# Designing a minibinder against heat shock protein family B member 2

The target is heat shock protein family B (small) member 2.

Target sequence: PSALRPPSWRDRGASELRLSEGKFQAFLDVSHFTPDEVTVRTVDNLLEVSARHPQRLDRHGFVSREFCRTYVLPADVDPWRVRAALSHDGILNLEAPR

Starting minibinder: LKKKYYAYLQIWDKYDEDNLLKEEYLGEVESHKEKIKIALEVAKKYNLILLEIIEEGPFIYMIIEDQPEYADKAFIIRFEEN

Predicted starting complex, target first:
Amino acid sequence: PSALRPPSWRDRGASELRLSEGKFQAFLDVSHFTPDEVTVRTVDNLLEVSARHPQRLDRHGFVSREFCRTYVLPADVDPWRVRAALSHDGILNLEAPR
Amino acid sequence: LKKKYYAYLQIWDKYDEDNLLKEEYLGEVESHKEKIKIALEVAKKYNLILLEIIEEGPFIYMIIEDQPEYADKAFIIRFEEN
Repeated sequence: PSALRPPSWRDRGASELRLSEGKFQAFLDVSHFTPDEVTVRTVDNLLEVSARHPQRLDRHGFVSREFCRTYVLPADVDPWRVRAALSHDGILNLEAPR
Repeated sequence: LKKKYYAYLQIWDKYDEDNLLKEEYLGEVESHKEKIKIALEVAKKYNLILLEIIEEGPFIYMIIEDQPEYADKAFIIRFEEN
């Protein structure tokens, strides 16, 4: 029944999750998207980052991209205190105090 | 009509991409919200400490905290449209 093989586990996006004593941090590479194409929202203890762009030409042809990555916030993080910042090199920085 | 997907849990050997250890039918889902919900239910069933849910294409990759029981395993949910 499962004829399709998933992509390699080790190639699952360029993201880093850091859970330290006082801080939740996540870093997510969204460099394929413009800021207008990235959405960050929280639902209960879920921090969702979604990004989508329509088909457009790049060096490898006409491509479209879409993903949704959901972080499960630790119980000691207030979802209302999550902050997001997008760096010049396309890295989305997510953080909140714990 | 909303699209329906059949959801299958797949447990893979983390270090051997050719080694599917288990596949289990989970039921039908019709939305992104239901895909997230079914991933949360899998985490509960297997007592996983779930850190991230990554949806890409027809797959959800469940990123879990290291636990001795599952240190060599990858949990993936495959969705089949129909």

All structures and binding changes here come from a computer model judging predicted interfaces, and none has been measured.

## The binder's strands and a loop

If M62I is introduced into the binder, binding is predicted to weaken. M62, on strand 4, only grazes the target's W9, and isoleucine makes no consistent contact. The binder's E52 also stops packing against target L17, so the cost may be indirect. The starting sequence remains the working design.

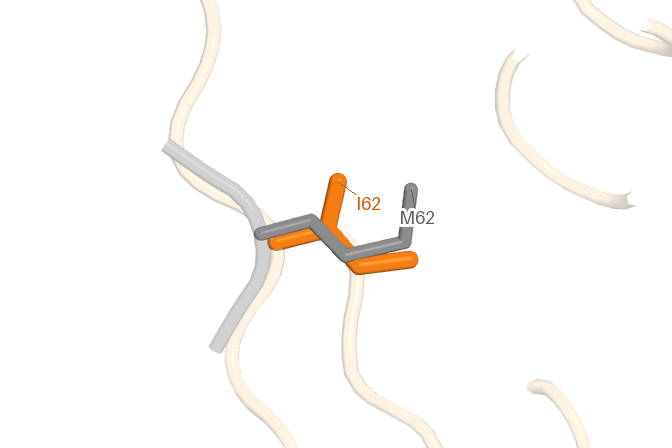
M62I, with the old side chain gray and the new one orange; target residues, blue in these close-ups, are too distant to be drawn here. In every panel, a dashed line is a polar contact in that particular model; the discussion ignores those that don't recur across predictions.

For I53Y/F59N, the predicted binding outlook is strongly negative. The model can no longer place the binder confidently. In the working design, I53 on strand 3 shares a backbone hydrogen bond with target T70, while F59 on strand 4 rests against target P6 and P7. Aromatic rings stack well on prolines, so a small, polar asparagine could be costly, but this trial cannot separate the two substitutions.

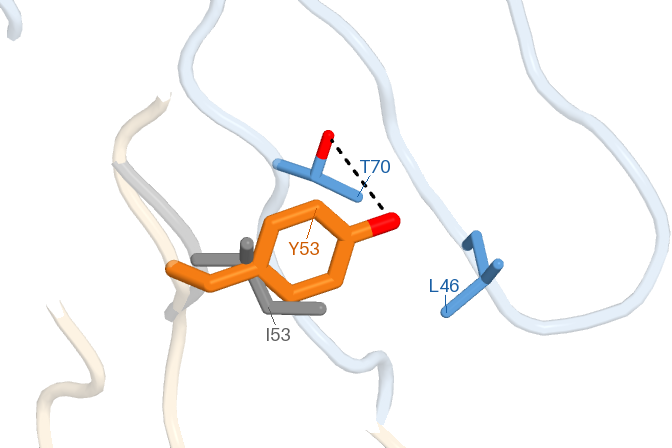
I53Y, with target residues L46 and T70.

The L20I variant keeps about the same predicted binding strength as the working design. Neither side chain at this loop position touches the target consistently, which probably explains the indifference. L20 stays.

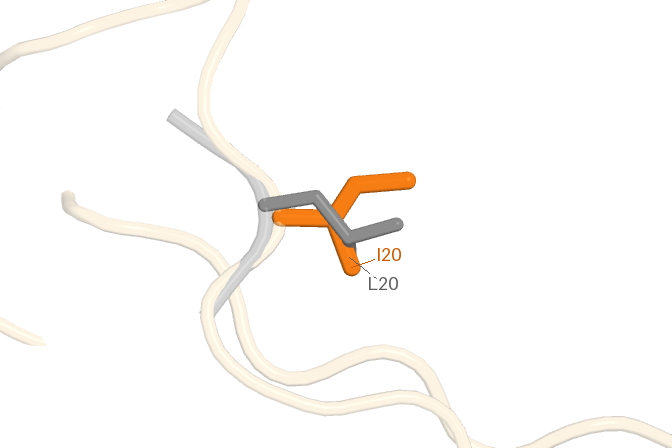
L20I, with the old binder overlaid on the new pose and no target residue near enough to draw.

As a result of I54V, predicted affinity increases. Both residues pack against target R69 from strand 3, and the only other change is that binder E52 leaves target L17. Valine keeps the branched shape that suits a strand and may fit more comfortably with one carbon fewer, though the contacts don't explain the gain. I54V joins the working design.

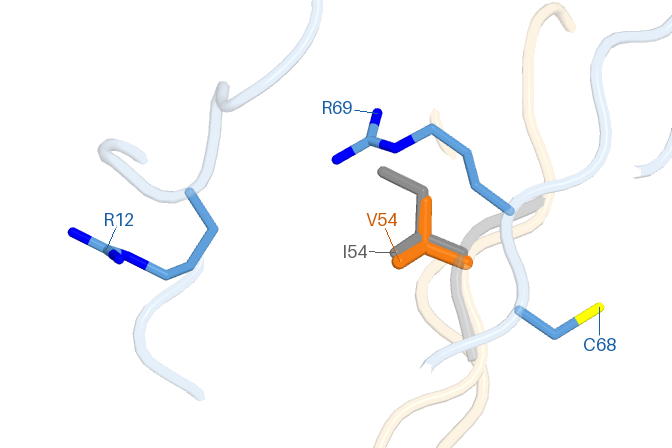
I54V, with target residues R12, C68 and R69.

## Helix 1 and the neighboring sheet

With H32K in the binder, binding is expected to weaken. H32, on helix 1, hydrogen bonds to target E48 and packs against both E48 and C68. Lysine forms a salt bridge to E48 and still touches C68, but loses the packing on E48. An exposed charge pair on a flexible side chain may be a poor trade for a compact polar ring.

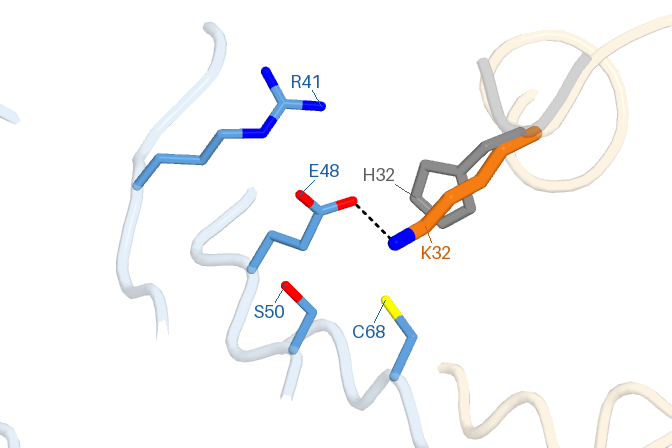
H32K, with target residues R41, E48, S50 and C68.

The computed outlook for Y15W/I63Y is negative. Binder Y15 brushes target R10 from a loop, and tryptophan loses that touch. On strand 4, Y63 packs against target R12, where I63 has no consistent partner.

Elsewhere, binder E52 gains a hydrogen bond to target S15 and binder F59 reaches target R5, while binder K14 and H32 stop packing on target W9 and E48, respectively. The new contacts apparently fail to cover the losses, and neither substitution is kept.

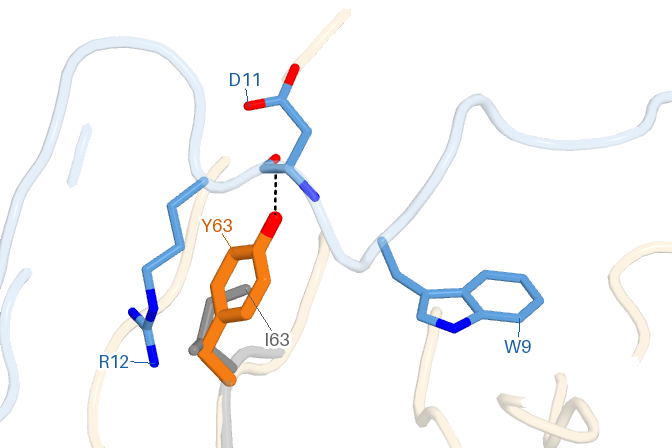
I63Y, with target residues W9, D11 and R12.

The modelled interaction of the I53F variant gains strength over the working design. Phenylalanine preserves the backbone hydrogen bond to target T70 and adds packing against target L46 and T70. The larger ring likely covers nonpolar surface that isoleucine leaves open. The earlier tyrosine differs by just a hydroxyl, but it came with F59N, so its own effect is unknown. I53F is carried forward.

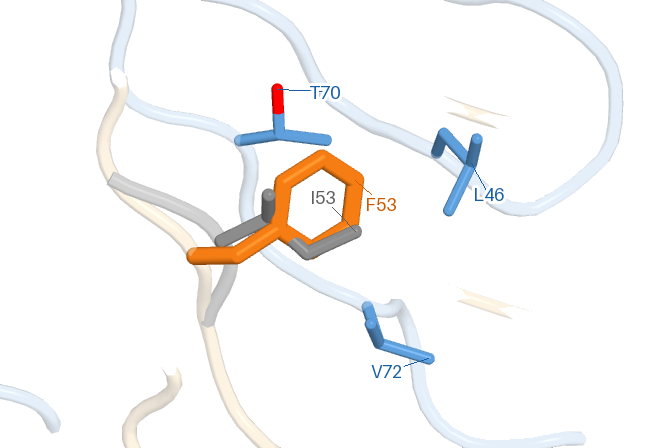
I53F, with target residues L46, T70 and V72.

## Around the target's N-terminal loop

Following A74V, predicted affinity holds. Alanine and valine both pack against target W9 from strand 5. There seems to be room for the extra methyl groups, but they find no new partner, and the working design keeps A74.

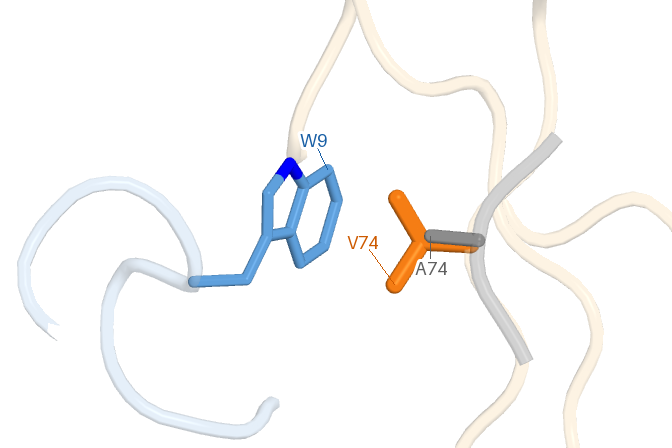
A74V, with target residue W9.

If P58G is introduced, binding is predicted to stay about the same. This loop position has no lasting contact with the target either way. Binder Q10 gains a hydrogen bond to the backbone of target L4, and binder E56 packs on target F67. A more flexible loop might offset those additions, and P58G is not adopted.

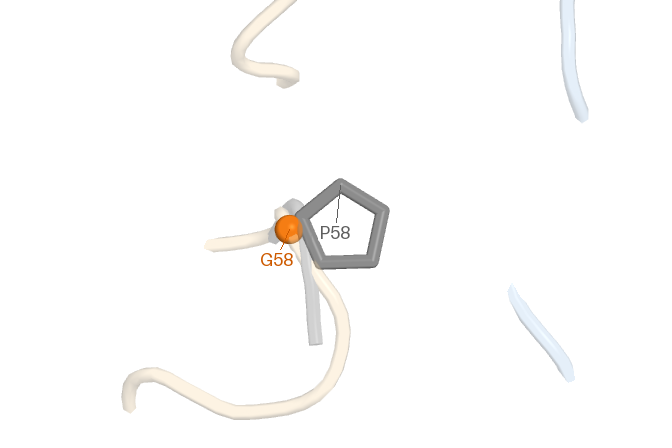
P58G, with no target residue close enough to be drawn.

## Along strand 3

E52P/I76A has a strongly negative predicted outlook, and no reliable bound arrangement emerges. Binder E52 normally forms a salt bridge with target R69 and packs on target Y71, while I76 on strand 5 contacts target P6 and W9. Proline removes the charge and lacks the backbone NH that sheets rely on, and alanine strips away nonpolar bulk. Either could be responsible.

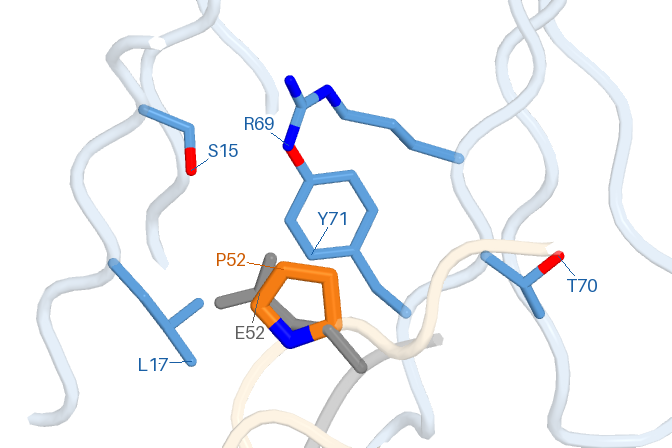
E52P, with target residues S15, L17, R69, T70 and Y71.

The E55D variant loses a great deal of predicted strength against the working design. Both residues make the same backbone hydrogen bond to target C68, so the contacts offer no explanation. One possibility is that aspartate, generally a poorer strand former than glutamate, unsettles the stretch that pairs with the target.

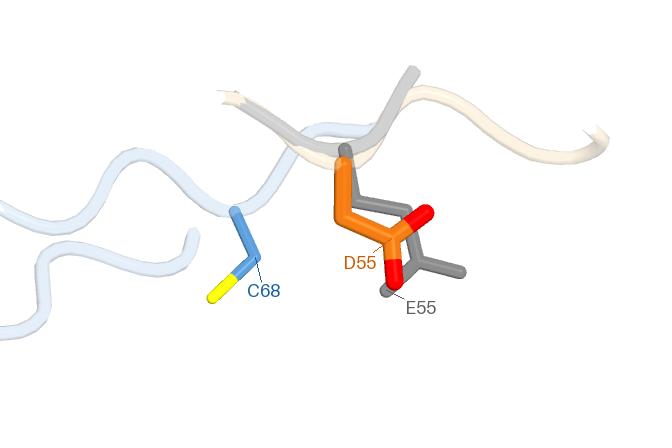
E55D, with target residue C68.

With L51Y/E55D, computed affinity falls sharply, and the binder's placement becomes uncertain. In the working design, L51 packs on target L17 and shares a backbone hydrogen bond with target V72, while E55 pairs with target C68. Since E55D alone is already so damaging, this trial says little about the tyrosine.

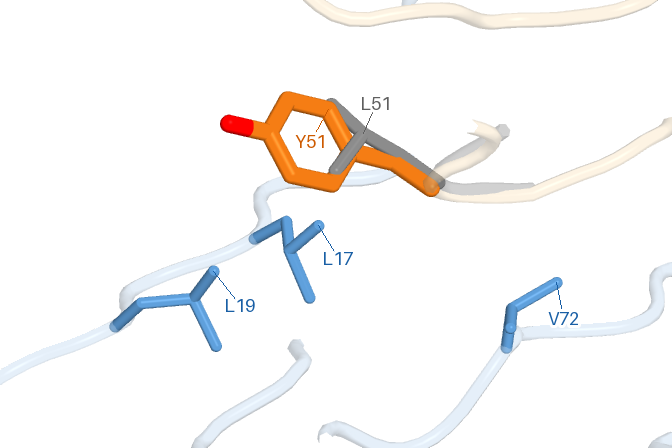
L51Y, with target residues L17, L19 and V72.

## The loop facing W9 and its partners

Introducing K14R is expected to leave binding about the same. The binder's lysine packs against target W9, whereas arginine makes a hydrogen bond involving the backbone with that same residue. The charge is preserved and the exchange looks roughly even, so K14 stays.

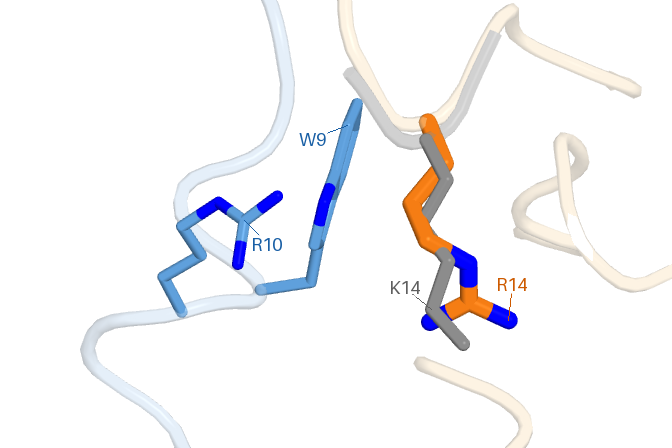
K14R, with target residues W9 and R10.

For D16L/L51F, the predicted outlook is strongly negative. Loop residue D16 has no stable target contact, and leucine only skims target R10. At binder position 51, phenylalanine packs on target V72 but gives up both the backbone hydrogen bond to it and the packing on target L17.

Binder L50 also shifts from V72 to target L17 and L19. This suggests that the ring pries open this end of the strand pairing, although D16L may contribute.

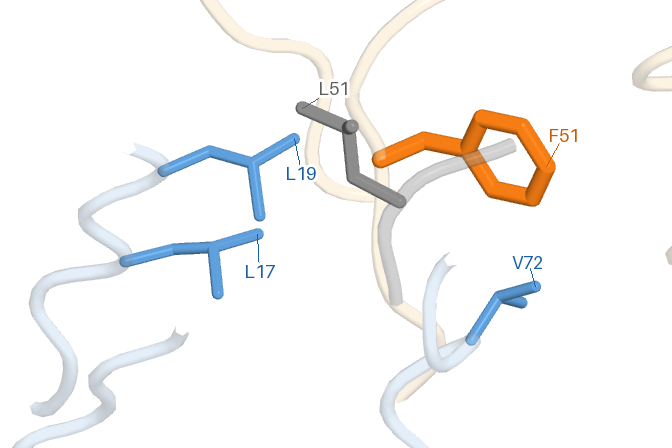
L51F, with target residues L17, L19 and V72.

The Q10M/E17D variant roughly matches the working design in modelled strength. On strand 1, methionine packs against target P6, where glutamine only grazes L4 and P6. In the loop, D17 keeps E17's backbone hydrogen bond and salt bridge to target R5 but no longer packs on target W9. A small gain and a small loss may cancel, and neither substitution is retained.

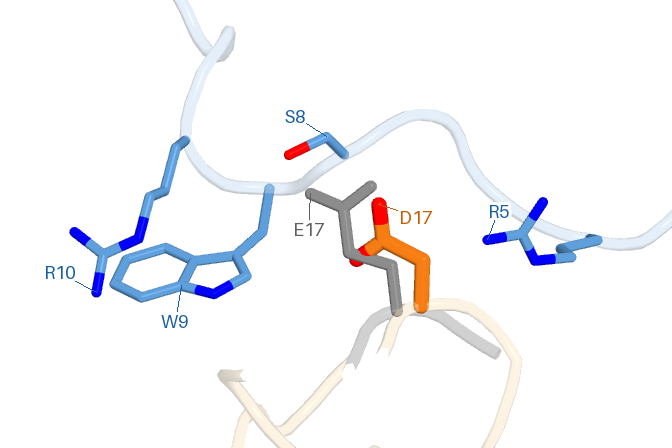
E17D, with target residues R5, S8, W9 and R10.

## Helix 1, the loop and the sheet together

As a result of I36V/A74V, predicted affinity rises. On helix 1, I36 lightly touches target L46, and valine lightly touches both L46 and E48. V74 packs on target W9 as alanine does, and binder E17 gains a salt bridge to target R10.

A74V alone was neutral in this same design, which points to I36V, either by itself or together with V74. The smaller helix residue may let the binder settle differently. Both substitutions enter the working design.

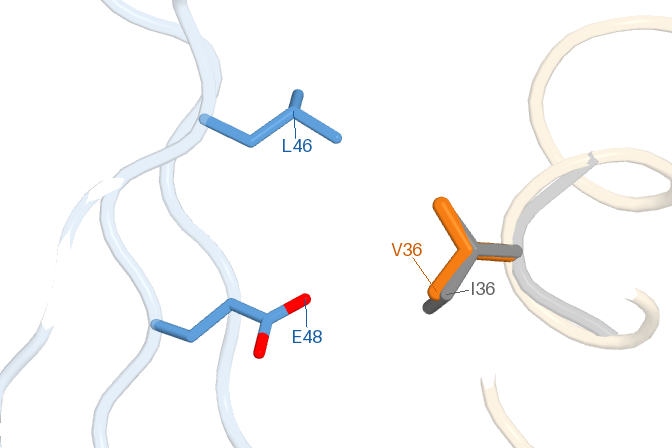
I36V, with target residues L46 and E48.

If D16Y/H32F is introduced, binding is predicted to weaken greatly. Tyrosine loses binder D16's slight contact with target R10. F32 packs against target C68 but cannot make histidine's hydrogen bond to target E48, and binder W12 and I76 both lose their packing on target W9. Together with H32K, this suggests that position 32 favors a ring that can also hydrogen bond, though D16Y may share the blame.

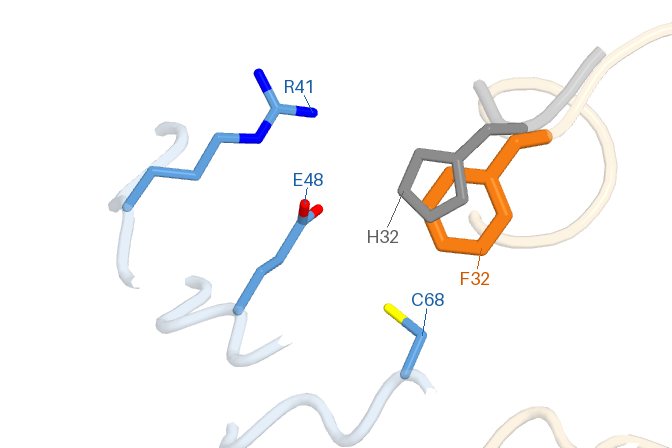
H32F, with target residues R41, E48 and C68.

The computed outlook for D16S/E55K is negative. Serine loses the glancing contact with target R10, while K55 keeps the backbone hydrogen bond to target C68. Binder F53 and Y61 pick up packing on target L46 and P7, respectively, but binder E17 loses its packing on target W9 and its salt bridge to R10. Removing two acids and adding a base may be unfavorable against this arginine-rich surface. The working design is unchanged.

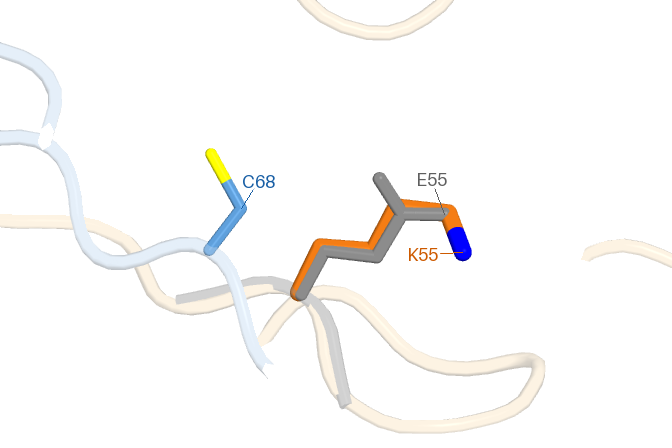
E55K, with target residue C68.

## What this target wants from a binder

The best design carries I36V/I53F/I54V/A74V. It is predicted to bind far better than the starting sequence, with a confidently modelled interface.

Final sequence: LKKKYYAYLQIWDKYDEDNLLKEEYLGEVESHKEKVKIALEVAKKYNLILLEFVEEGPFIYMIIEDQPEYADKVFIIRFEEN

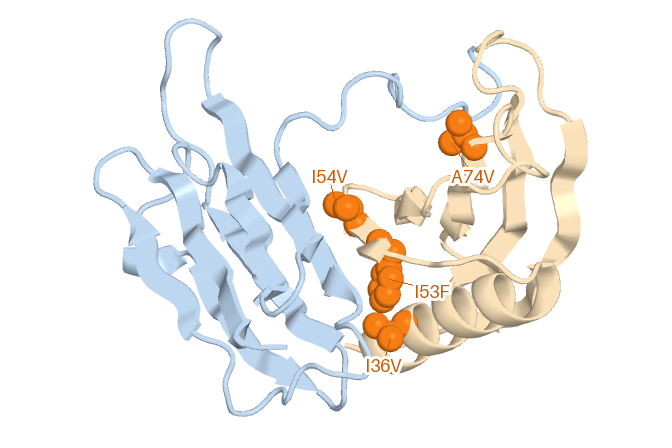
The final complex, with the target pale blue, the binder pale orange and side chains that differ from the start as orange spheres.

Above all, the predictions favor an intact strand pairing, with binder residues 51, 53 and 55 hydrogen bonded to the backbone of target V72, T70 and C68. Along that strand they favor leucine at 51 against target L17, phenylalanine at 53 over T70, a compact valine at 54 beside R69, and glutamate at 55. E52 supplies a salt bridge to target R69.

The target's N-terminal loop is held by a different surface. Binder W12, F59, Y61, V74 and I76 provide aromatic and nonpolar packing for target P6, P7 and W9, while the acidic E17 and D18 pair with target R10 and R5. On helix 1, the predictions favor histidine at 32 for target E48, and valine at 36, at least alongside V74.

The clearest substitutions to avoid are E55D, H32K and M62I. Proline at 52, aromatics at 51, smaller residues at 59 or 76 and replacements for D16 also look risky, although each was tested only in combination. Positions 14, 20 and 58 tolerate the changes tried, with no predicted gain.